# Reading a Minibinder Interface on a Receiver Domain

The target was a response regulator receiver domain-containing protein from Chitinophaga. Its binding site spanned helical surfaces and adjoining loops, mixing hydrophobic and polar side chains.

Target sequence: MKKTILVIDDSAPIRYLLEAMLSKEYSVVSAADGFLALAWLSNGNSVDCIVTDLQMPNISGWELLDHLSSSVLYRDIPVVVLSGNVETDATELTNKYSNVFAFTRKPFDPVQLMKTVGEIVGRRVAAAV

Starting binder, 63 residues: MSAKEMFSKVDTDELIFQYRFFSRYVKRHKGVAPEGVRRAEKVLKVLKILLEERGVNVEDIEQ

Every structure and outcome here reflects how a predictive model saw the interface, and none came from an experiment.

At the start, binder helix 1 lay against target S42, G44 and L73. Helix 2 ran from target S71 past H67 toward N58, and helix 3 met target F35, L36 and A39. Each candidate was made from, and compared with, the best design so far, called the parent sequence.

## Helix 2 and the surface around target H67

The candidate F22N/Y25A/R28P, in helix 2, was far less likely to bind, by the model. Binder N22 gave up the packing on target F35, although A25 still touched it, and P28 lost arginine's salt bridge to target E63. Hydrogen bonds to the target backbone at V72 and N58 also disappeared. Proline can distort a helix, but the blame could not be assigned to one substitution.

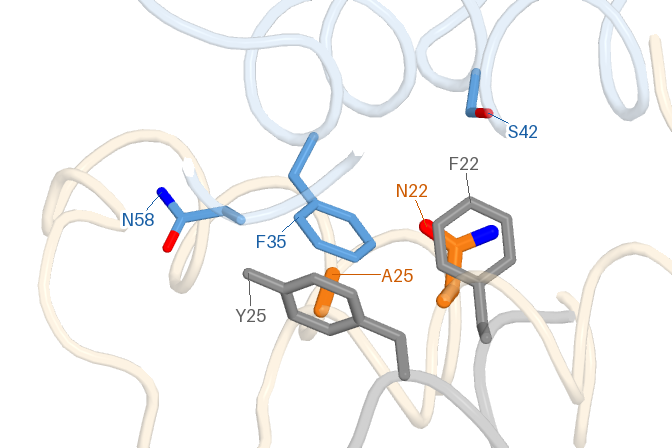
F22N and Y25A near target F35, S42 and N58, with old side chains gray, new ones orange and target residues blue. Each close-up shows one of several predicted models, with close polar atoms joined by dashes; the discussion ignores those that don't recur across predictions.

Q18H, a turn before position 22, was predicted to weaken binding. Histidine kept glutamine's hydrogen bonds to target H67 and S71 and added packing against H67 and Y74. However, other binder residues lost packing on target G44, S71 and V72, suggesting that the rigid ring was accommodated at their expense.

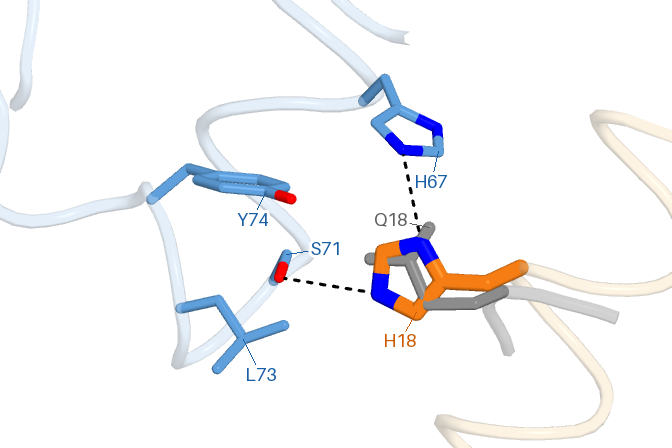
Q18H beside target H67, S71, L73 and Y74.

The model judged F17D, also in helix 2, very harmful. The phenylalanine had rested across target H67, S70 and S71, whereas with aspartate the binder could not be placed reliably. A short, charged group was probably a poor replacement for a broad ring, even against polar residues.

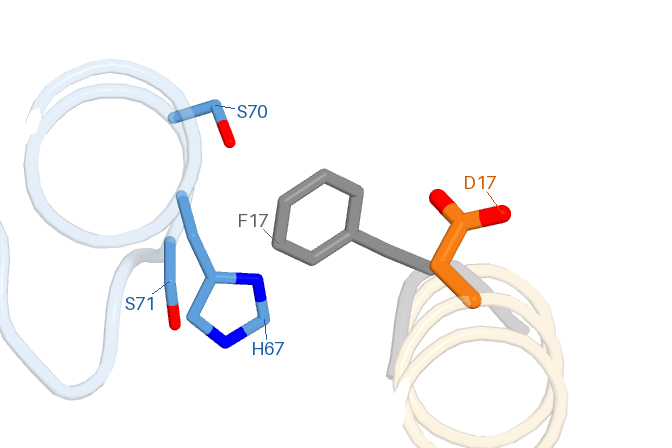
F17D with target H67, S70 and S71.

Q18L was predicted to weaken binding greatly. No dependable bound arrangement emerged, so new contacts could not be read. Leucine's side chain cannot make glutamine's hydrogen bonds to target H67 and S71, a likely reason for the loss.

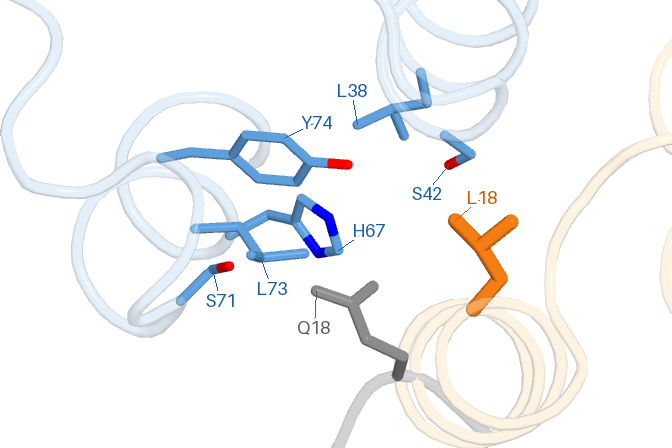
Q18L amid target residues including H67, S71 and Y74.

## Helix 3, its preceding loop and binder position 17

R39L, in helix 3, was predicted to strengthen binding. Arginine had lain against target L36 and A39, while leucine met A39 and W40 and its backbone hydrogen-bonded to target N43. Binder F22 also reached target L38, and binder Y25 gained target I59 and a hydrogen bond to E63, although binder M1 and F21 lost target G44 and F35, respectively. A nonpolar side chain plausibly suited this hydrophobic patch better than a charged one. This candidate became the parent sequence.

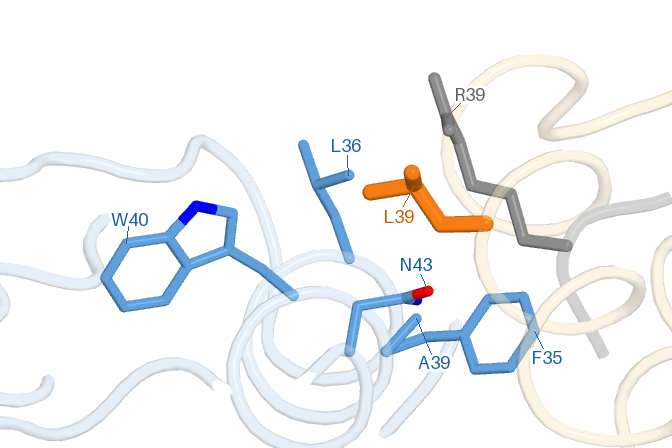
R39L near target L36, A39, W40 and N43.

With F17Y, the design was less likely to bind, by the model. Tyrosine added a hydrogen bond to target H67 and still lay against H67 and S70, but no longer S71. The new bond apparently did not repay the altered fit or the cost of drawing a hydroxyl out of water.

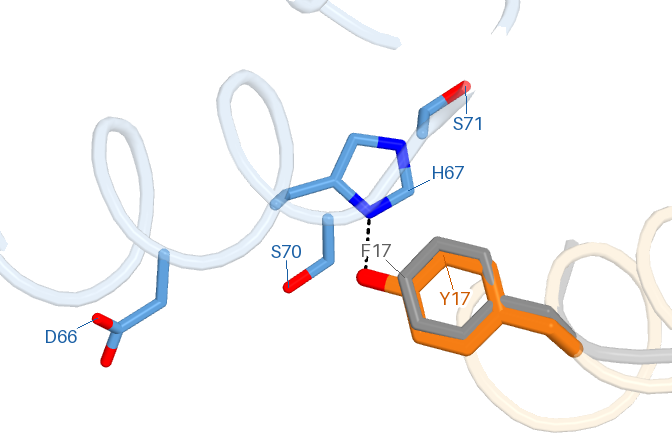
F17Y beside target D66, H67, S70 and S71.

A40S, in helix 3, was predicted to be harmless but no help, and was not kept. Serine touched target F35 just as alanine had, consistent with their similar size. Around that same ring, binder V37 gained contact while F22 lost it.

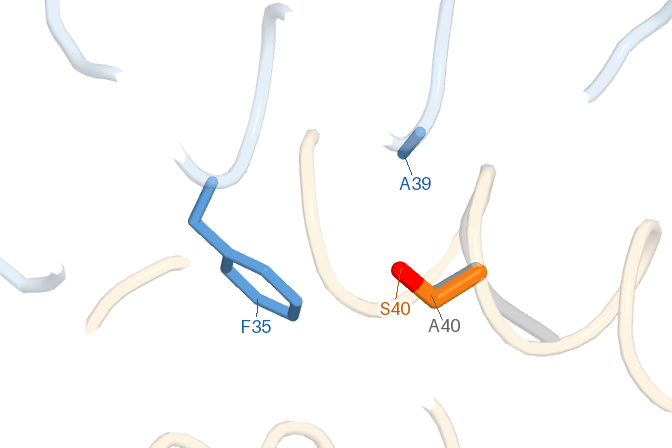
A40S with target F35 and A39.

The combination F17N/A33Y/V37M sharply weakened predicted binding. Binder N17 held no stable contact, Y33 in the loop reached target L36, and M37 in helix 3 only grazed target F35, as valine had. Binder H29 also let go of target N58. Losing the F17 ring was a plausible cause, given the earlier results there, but this candidate did not isolate it.

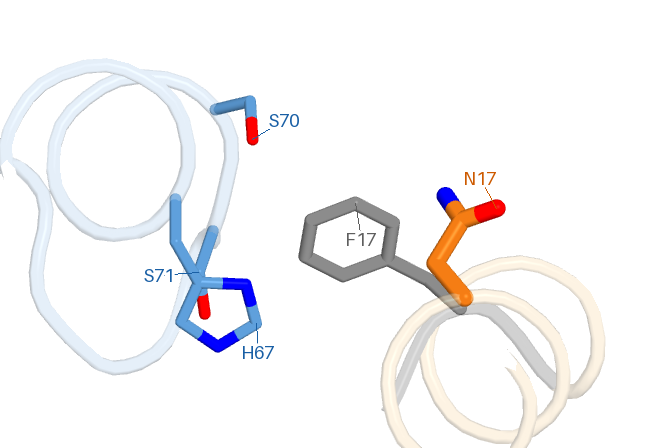
F17N with target H67, S70 and S71.

G36A, in helix 3, made binding more likely, by the model. Glycine had merely brushed target F35, L36 and A39, whereas alanine settled against F35 and L36. The added methyl group probably filled a small gap, and alanine also favors a helix more than glycine does. G36A joined R39L in the parent sequence.

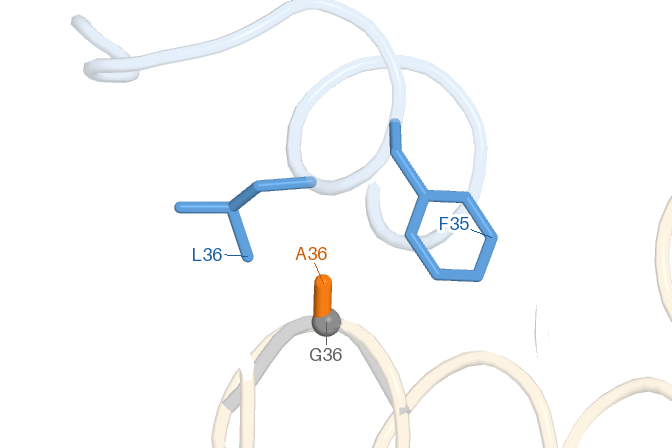
G36A beside target F35 and L36.

The loop substitution A33L left predicted binding about the same. Alanine had scarcely reached target N58, but leucine contacted both D33 and N58, and binder F21 regained target F35. The extra contacts brought no evident benefit, and the parent sequence kept its alanine.

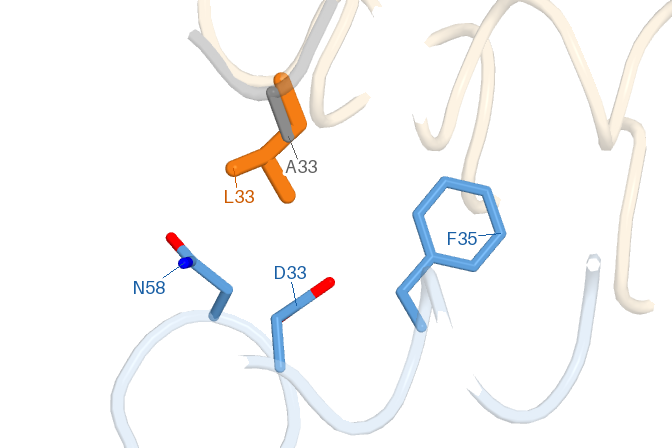
A33L near target D33, F35 and N58.

## The hydrophobic face from target F35 to W40

F22Q, in helix 2, was predicted to be very harmful. The ring had covered target F35, L38, A39 and S42, while glutamine offered only a hydrogen bond to S42. That polar contact was apparently no match for broad hydrophobic packing.

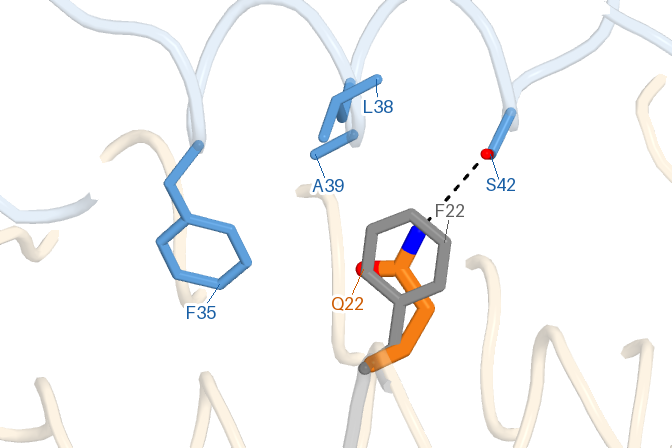
F22Q with target F35, L38, A39 and S42.

By the model, L39G left the design far less likely to bind. The backbone hydrogen bond to target N43 survived, but the packing on target A39 and W40 vanished. This suggested that leucine's value lay in its side chain, though glycine may also have loosened helix 3.

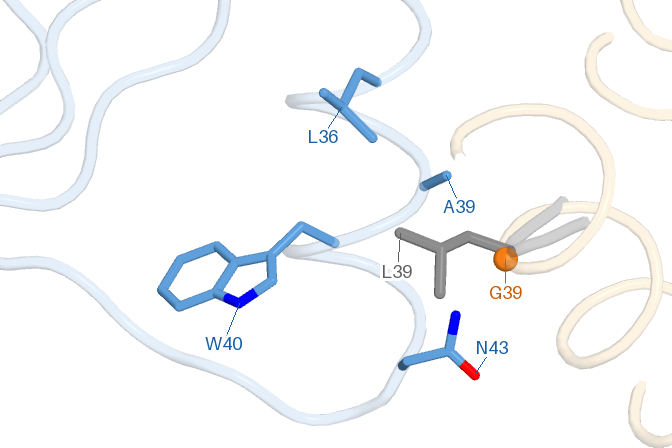
L39G near target L36, A39, W40 and N43.

F7I/F21R/A33G was predicted to weaken binding severely, and the model could not settle on a bound structure. In the parent sequence, binder F7 in helix 1 had met target S42 and L73, binder F21 had met target L38, I59 and H67, and binder A33 had hardly touched anything. Burying a charge at position 21 could have been costly, but the effects were inseparable.

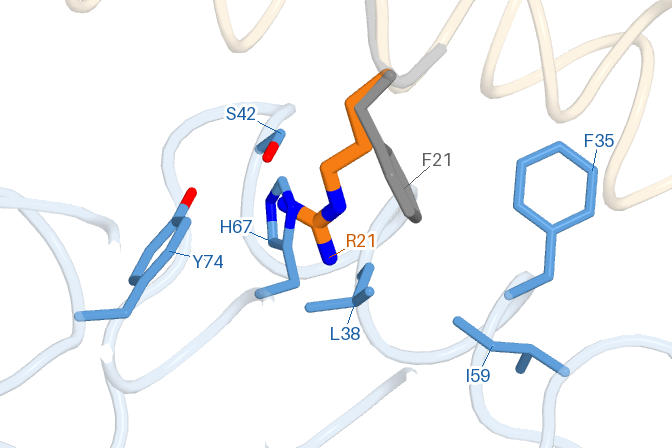
F21R, laid onto the parent sequence's pose, near target F35, L38, I59 and H67.

The model rated F21V, in helix 2, as harmful. Valine retained target H67 but lost L38 and I59, presumably because it was too short. Binder V37 picked up target F35, but the hydrogen bonds from binder E14 to the target V72 backbone and from binder Y25 to target E63 were lost.

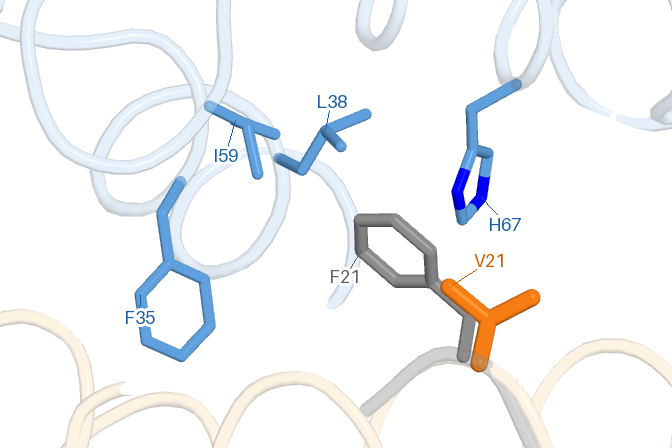
F21V with target F35, L38, I59 and H67.

L39Y lowered the modelled likelihood of binding. Tyrosine preserved leucine's contacts with target A39, W40 and N43 and added L36, so the contacts did not explain the result.

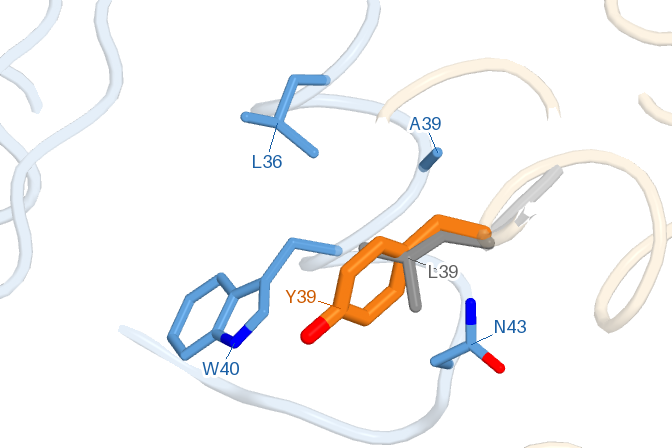
L39Y beside target L36, A39, W40 and N43.

For S2N/F21R/V26I, the prediction was much weaker binding, with no trustworthy placement of the binder. Binder S2, near the chain's start, and V26, in helix 2, had only skimmed target G44 and F35, respectively. F21R, shared with an earlier candidate that fared similarly, was the natural suspect, although it was never tested alone.

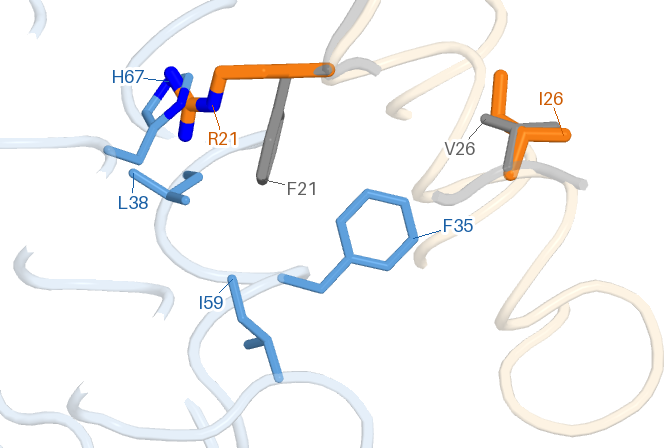
F21R and V26I, laid onto the parent sequence's pose, with target F35, L38, I59 and H67.

## The ends of helix 2 and the target loops

H29F/A33L/A40S was predicted to be helpful. At the end of helix 2, binder F29 kept histidine's packing on target F35 and N58 and added I59. Histidine's hydrogen bond to the target N58 backbone was lost, but binder R28 now made one. Binder L33 leaned on target N58, binder S40 stayed on target F35, and binder F21 traded target I59 for F35.

A33L and A40S had each been neutral earlier, which pointed to the more hydrophobic ring at position 29 without proving it responsible. All three entered the parent sequence.

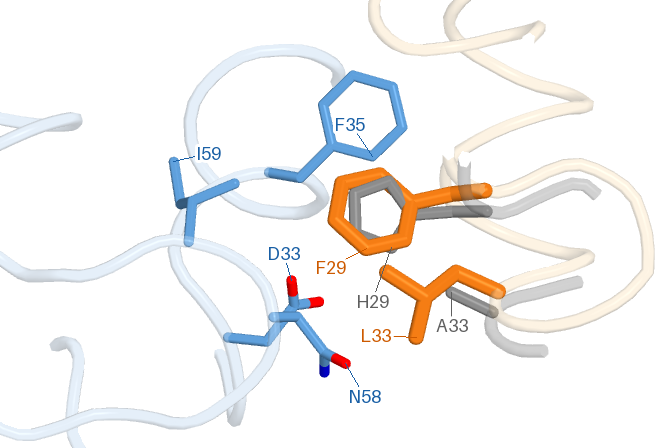
H29F and A33L near target D33, F35, N58 and I59.

E14M, at the opposite end of helix 2, was predicted to weaken binding. Methionine still lay against target S71 and V72 but lacked glutamate's hydrogen bonds to S71 and the V72 backbone, and binder F17 slipped off target S71. This target loop seemed to need a polar partner as well as a close fit.

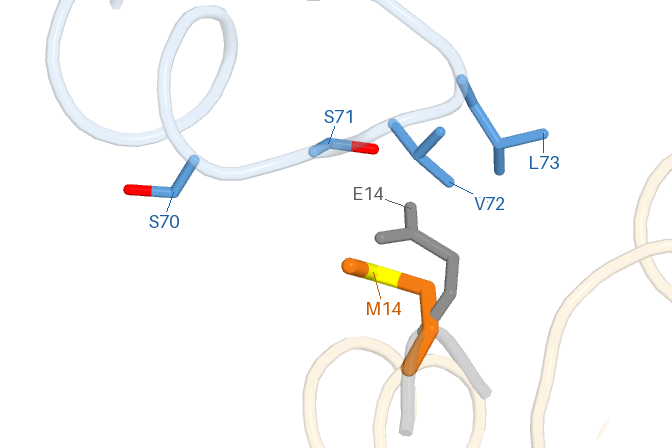
E14M beside target S70, S71, V72 and L73.

## The interface as a whole

The best design carried H29F/A33L/G36A/R39L/A40S. By the model, it was far more likely to bind than the starting design, and its interface was predicted with confidence.

Final sequence: MSAKEMFSKVDTDELIFQYRFFSRYVKRFKGVLPEAVRLSEKVLKVLKILLEERGVNVEDIEQ

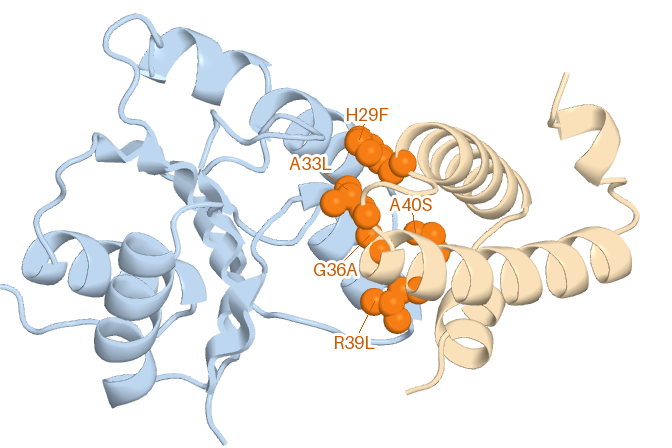
The final complex, with the target pale blue, the binder pale orange and the side chains changed from the start as orange spheres.

The predictions favored an aromatic face on binder helix 2: F17 across target H67, S70 and S71, and F21 and F22 around target F35 and L38. Binder Y25 and F29 extended that face to target I59, though neither was tested alone. Beside it, they favored hydrogen-bonding side chains, with binder E14 engaging target S71 and V72 and binder Q18 engaging target H67 and S71.

On binder helix 3, the predictions preferred alanine at 36, against target F35 and L36, and leucine at 39, against target A39 and W40, where arginine, glycine and tyrosine all did worse. Binder position 33 tolerated alanine or leucine, and position 40 alanine or serine. The changes to avoid, by the model, were making the central phenylalanines smaller or more polar, replacing E14 or Q18 with a nonpolar side chain, and putting histidine at 18.